The target is the chaperone modulatory protein CbpM from an unclassified Bosea.

Target sequence: MMTFDVLIATMPEFQRSEVEDWIASDWVRPSKRSENWMFDDIDVARMRLIRDLRFDLRLDEHALPFVLHLLDQLYDARRGLHRVRKALENDVPEEIRAAMLMALLGSFPDDGQASETSN

Starting binder: SESLRDFAWEAFRSGDPERTIRAGRRIRAVFRERARESGSPRLIRLARAFSEALDFAEREIREAER

Co-folded model of the target and the binder:
Amino acid sequence: MMTFDVLIATMPEFQRSEVEDWIASDWVRPSKRSENWMFDDIDVARMRLIRDLRFDLRLDEHALPFVLHLLDQLYDARRGLHRVRKALENDVPEEIRAAMLMALLGSFPDDGQASETSN
Amino acid sequence: SESLRDFAWEAFRSGDPERTIRAGRRIRAVFRERARESGSPRLIRLARAFSEALDFAEREIREAER
């Protein structure tokens, strides 16, 4: 997890004012500690996604919340299924497997596909 | 381009699922064309991911109507 100053110093593709706008628009939701924004790997991956959409695919910024919302819904559904498959691949007693499935169906925010396909 | 932005904005604000799907279909067409023009496998996969998200949303809407 890194501070805003470290992020800007180490990742020059991100401009400070631009990232401030994304936070204000609720497109990126970094943690806040005291008065400093703190960015983790998920936050950085989301910022890179926003750049792909805005600058490489040239998506209009007013449509960005809509696209991010749909992609978030898809990734949340995929993450839930992946957790269920992992639980079912393990050789565990049926009652334990059932409890794990119930827990996973209430899962939380996207931890991302670790291997975002390069192709 | 301005009409697509206006349509997406209205669908987003209204929460109207039919307008949302129509906006998504127009964005899908634009993404597919721009990804193809770029020749970038990464952008082509992003355009495909969006198409899958749109298909997923459309299926969810149809099941809710039943």

All structures and binding effects here are computed predictions, not experimental findings.

What happens when the binder takes E52K and L54I together?

Result: Predicted binding is weaker, and the mutant cannot be placed reliably on the target. Binder Glu52 forms a salt bridge with target Arg78, while binder Leu54 only grazes target Leu70. Lysine may turn that attraction into repulsion, though neither substitution is tested alone.

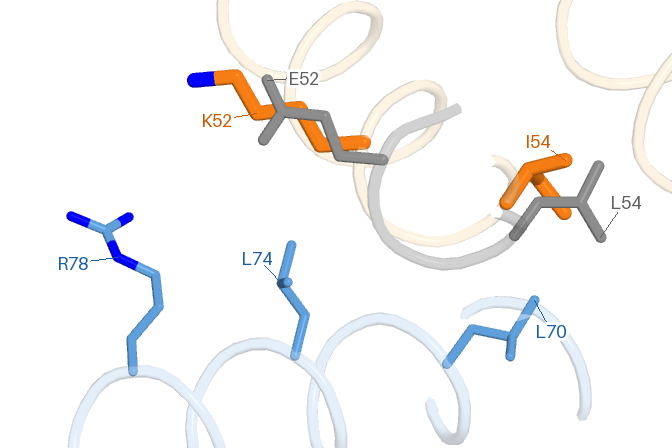
E52K and L54I near target Leu70, Leu74 and Arg78, with old side chains gray, new ones orange and target residues blue. Only one of the repeated predictions is pictured each time, with dashes for its possible hydrogen bonds; a bond that most other predictions lack is treated as absent in the text.

How does L43T fare in the binder's fourth helix?

Result: Predicted affinity falls. Leu43 rests against target Asp56 and Leu57, whereas the mutant has no dependable pose. Threonine, shorter and more polar, probably covers this patch less well.

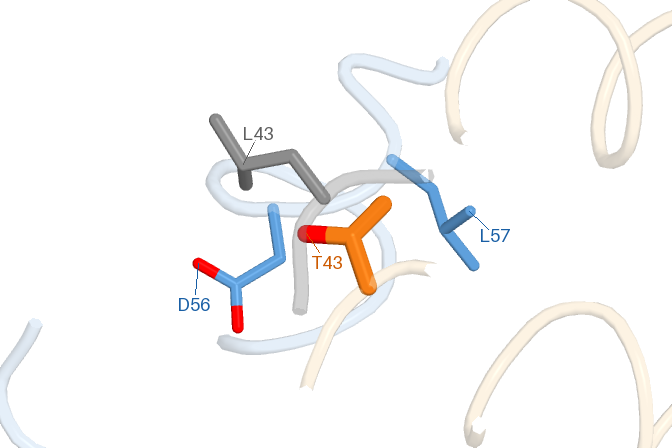
L43T beside target Asp56 and Leu57.

What about A23L with A53S?

Result: The pair is computed to be highly unfavorable, leaving the binding geometry uncertain. Binder Ala53 nestles among target Leu70, Leu71 and Leu74, where a hydroxyl may lack a hydrogen-bond partner. Alternatively, leucine may crowd target Phe66, which binder Ala23 just brushes.

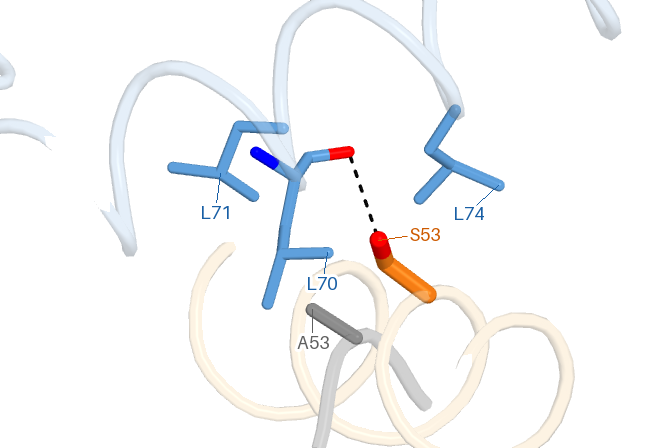
A53S among target Leu70, Leu71 and Leu74.

Suppose leucine and phenylalanine come in, as F50L and A53F?

Result: Predicted binding is much weaker, with no convincing pose. Binder Phe50 lies against target Val67 and Leu70. Leucine may underfill that space, while a ring at position 53 may collide with the target's leucines.

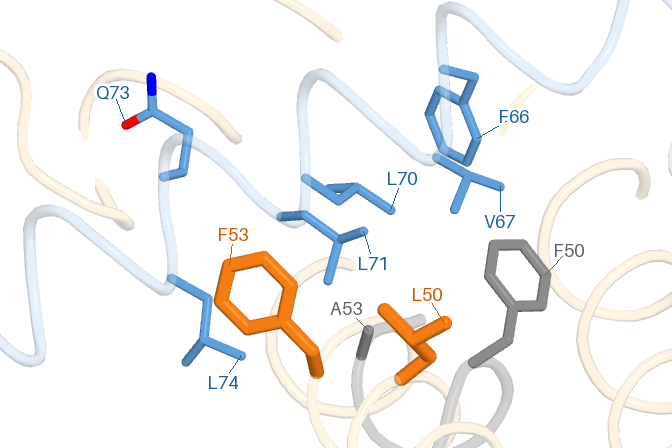
A53F and F50L with target Phe66, Val67, Leu70, Leu71, Gln73 and Leu74.

What does I27V do in the third helix?

Result: This substitution is predicted to weaken binding sharply. Binder Ile27 contacts target Phe66 and Val67. Valine is just one carbon smaller, yet the mutant finds no reliable placement, suggesting that this spot needs isoleucine's reach.

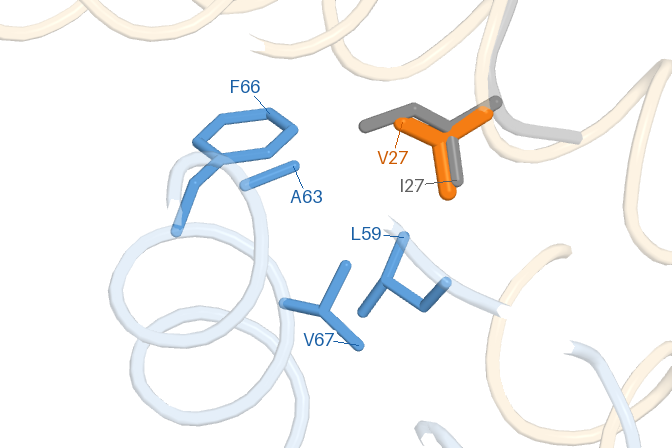
I27V, overlaid on the earlier pose, with target Leu59, Ala63, Phe66 and Val67.

Where do R42K and F50M lead?

Result: Predicted affinity falls steeply, and the pose is uncertain. Binder Arg42 pairs with target Asp52; lysine keeps the charge but offers fewer hydrogen bonds. Methionine lacks the flat ring that Phe50 sets against target Val67 and Leu70. Either difference could matter.

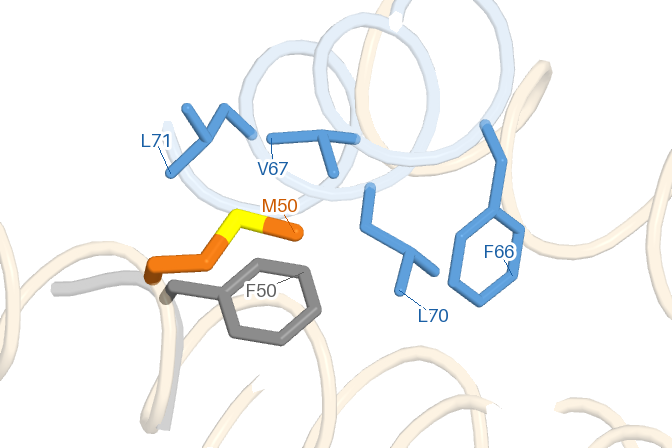
F50M, overlaid on the earlier pose, with target Phe66, Val67, Leu70 and Leu71.

How does the binder respond to L4E and F12L?

Result: Predicted binding is improved, and this mutant becomes the running best. Binder position 4 makes no lasting target contact before or after, and Leu12 meets target Phe66 as Phe12 did. New contacts join binder Ala8 to target Ala63 and binder Leu46 to target Asp52. The helices may settle more snugly, but neither substitution can be credited alone.

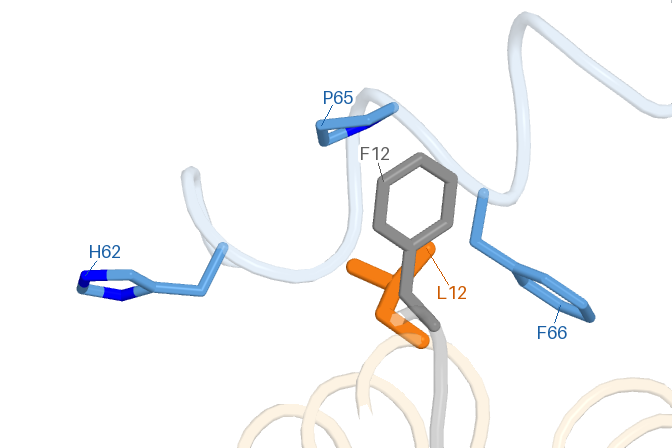
F12L near target His62, Pro65 and Phe66.

What if A23L, G24H and L46Y are added to this running best?

Result: Predicted binding is greatly reduced, with no trustworthy pose. Binder Ala23 and Gly24 skim target Phe66, and binder Leu46 fits against target Leu49, Asp52, Leu53 and Leu57. Each replacement is bulkier, so crowding is a plausible cause.

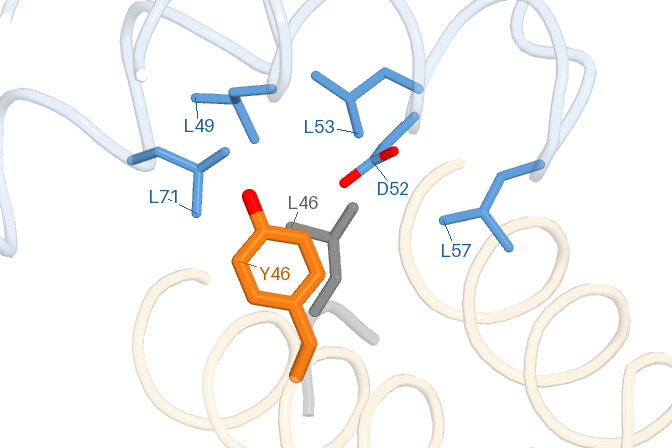
L46Y, overlaid on the earlier pose, with target Leu49, Asp52, Leu53, Leu57 and Leu71.

What is the effect of F56Y?

Result: Predicted binding is essentially unchanged, and the running best stays. In that design, binder Phe56 touches target Gln73, Leu74, Ala77, Phe108 and Pro109. Tyrosine keeps only Leu74 and Ala77, suggesting that the other contacts contribute little.

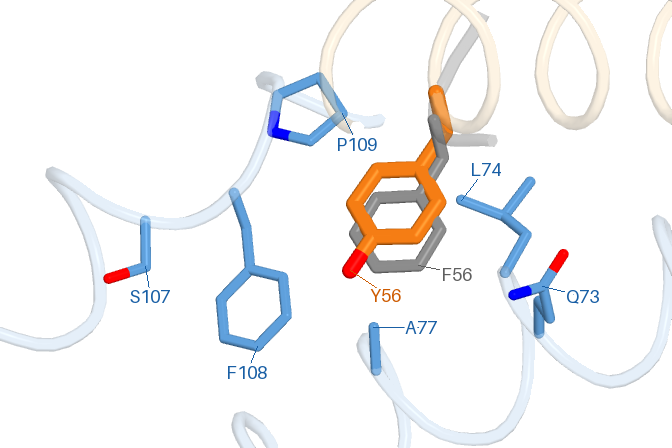
F56Y with target Gln73, Leu74, Ala77, Ser107, Phe108 and Pro109.

And F56L at the same position?

Result: Predicted affinity rises, making this the running best. Of the ring's target partners, Leu56 retains only Phe108, while binder Glu52 gains contact with target Leu74. A smaller hydrophobic side chain may let the helix seat better, even though it touches less itself.

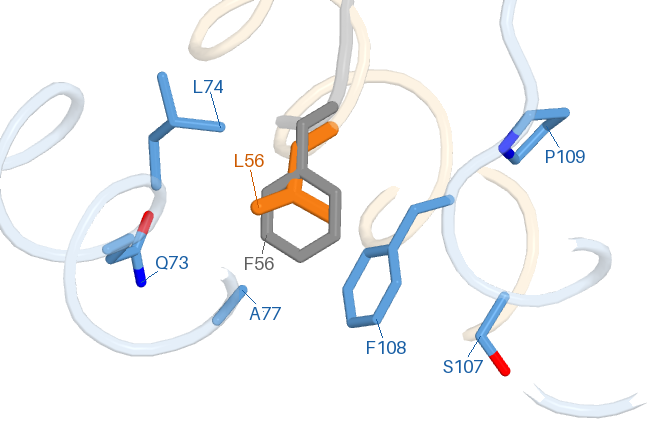
F56L with target Gln73, Leu74, Ala77, Ser107, Phe108 and Pro109.

What comes of combining A23K with R59M?

Result: The combination is computed to be very unfavorable. Binder Lys23 reaches target Phe66, which Ala23 does not steadily touch, and Met59 loses Arg59's contact with target Pro109. Binder Ile27 gains target Ala63, but binder Leu46 loses target Leu53. A long, charged side chain at 23 may disturb the hydrophobic fit, though R59M could also contribute.

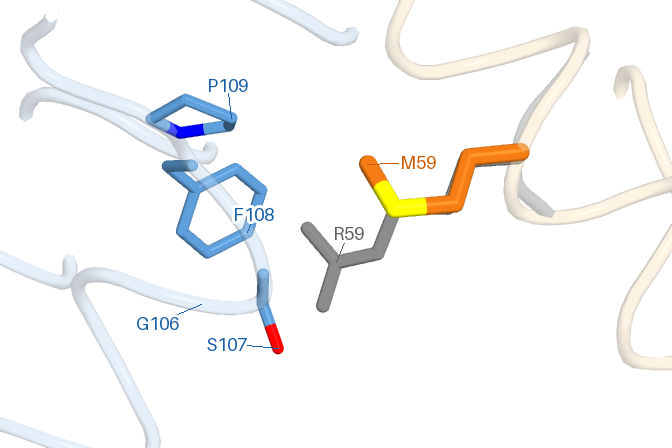
R59M near target Gly106, Ser107, Phe108 and Pro109.

How do A23F, L56T and R59Q play out together?

Result: Predicted binding is far weaker. Binder Phe23 gains contacts with target Ala63 and Phe66, but Thr56 and Gln59 give up target Phe108 and Pro109, respectively. Binder Ala53 also loses target Leu71. Every mutant enlarging position 23 lowers predicted affinity sharply, hinting at limited room, although each carries other substitutions.

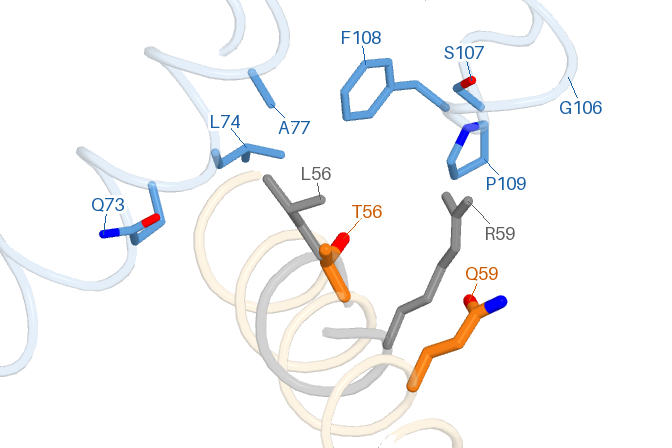
R59Q and L56T with target Gln73, Leu74, Ala77 and Gly106 through Pro109.

What happens with F31W alongside R42K?

Result: Predicted affinity drops markedly, and no reliable pose emerges. Binder Phe31 fits among target Leu53, Leu57, Leu59 and Val67, where tryptophan may be too large. Binder Arg42 bridges to target Asp52 and Asp56 in the running best, and lysine may not manage both.

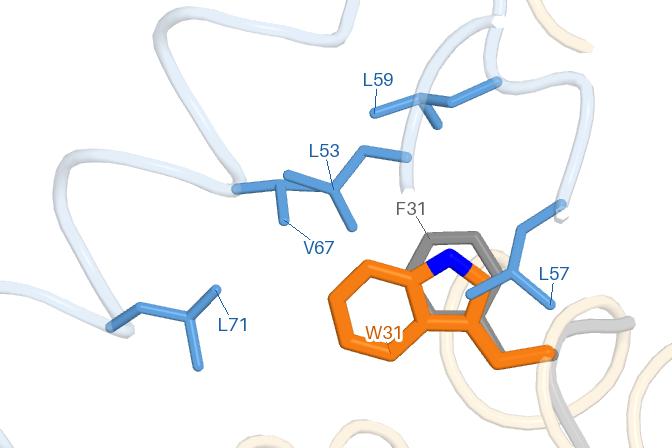
F31W, overlaid on the earlier pose, with target Leu53, Leu57, Leu59, Val67 and Leu71.

What does D6R do in the first helix?

Result: The substitution is predicted to weaken binding. Neither side chain holds a contact with the target, but the binder shifts and its Leu56 picks up target Leu74. These contacts do not explain the loss.

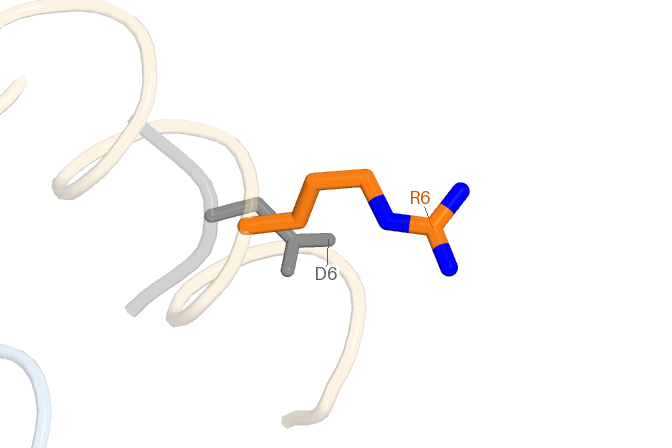
D6R, with no target residue close enough to be drawn.

How about L46I, A49L and E58I in the fourth helix?

Result: Predicted binding is stronger, and the mutant becomes the running best. Binder Ile46 keeps target Leu49 and Leu57 while trading Leu53 for Asp52. Binder Leu49 grazes target Leu71 and Leu74, as alanine did, and Arg78 in place of Tyr75. Position 58 still has no steady contact. The pose shifts, and binder Leu56 gains target Leu74. Better hydrophobic fit is plausible, but the individual contributions are unknown.

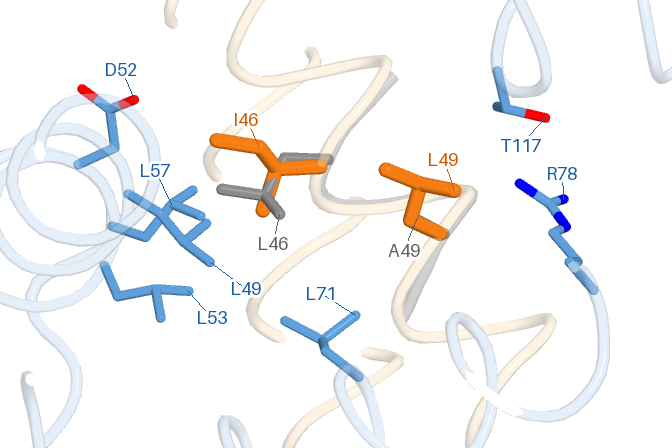
L46I and A49L with target Leu49, Asp52, Leu53, Leu57, Leu71, Arg78 and Thr117.

What follows from S3L and E4M?

Result: Predicted binding is substantially reduced. Neither original residue steadily touches the target; afterward, binder Leu3 remains clear and Met4 merely brushes target Ala63. The pose moves, but the contacts offer no clear explanation.

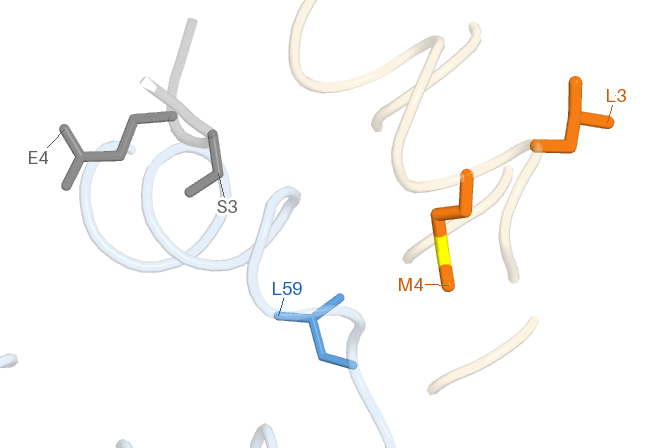
E4M and S3L near target Leu59, with the old binder overlaid on the new pose.

The best design overall carries L4E, F12L, L46I, A49L, F56L and E58I. Its predicted binding is far stronger than the starting binder's, and its interface is modelled with confidence.

Final binder: SESERDFAWEALRSGDPERTIRAGRRIRAVFRERARESGSPRLIRIARLFSEALDLAIREIREAER

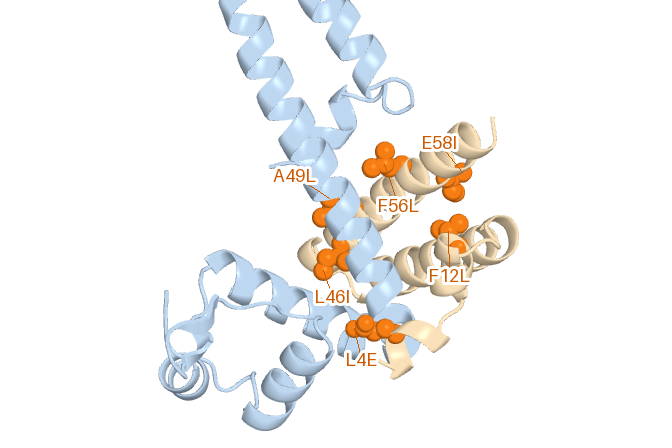
The final complex, with the target pale blue, the binder pale orange and side chains that differ from the start as orange spheres.

What, then, does this target want? The predictions favor a closely fitted hydrophobic face on the binder's third and fourth helices. Binder Ile27 covers target Phe66 and Val67, with Thr20 also meeting Phe66. Binder Phe31 and Phe50 set rings against the target's leucines and Val67, while small Ala53 fits against target Leu70, Leu71 and Leu74. Aliphatic side chains suit binder positions 43 and 46, by target Leu57, and leucine is favored over an aromatic ring at 56, by target Leu74.

Around that face, the favored design pairs binder Arg42 with target Asp52 and Asp56, and binder Glu52 with target Arg78. Binder Arg34 hydrogen-bonds to the backbone of target Leu57, despite the like charge of target Arg58 nearby.

The clearest predicted losses come from valine at binder position 27, threonine at 43 and arginine at 6. With less certainty, because these substitutions come in combinations, the predictions discourage enlarging 23, 24, 31 or 53, putting tyrosine at 46, removing the ring at 50, and replacing Arg42, Glu52 or Arg59. They also lean toward keeping 3 and 4 polar and 53 and 56 nonpolar.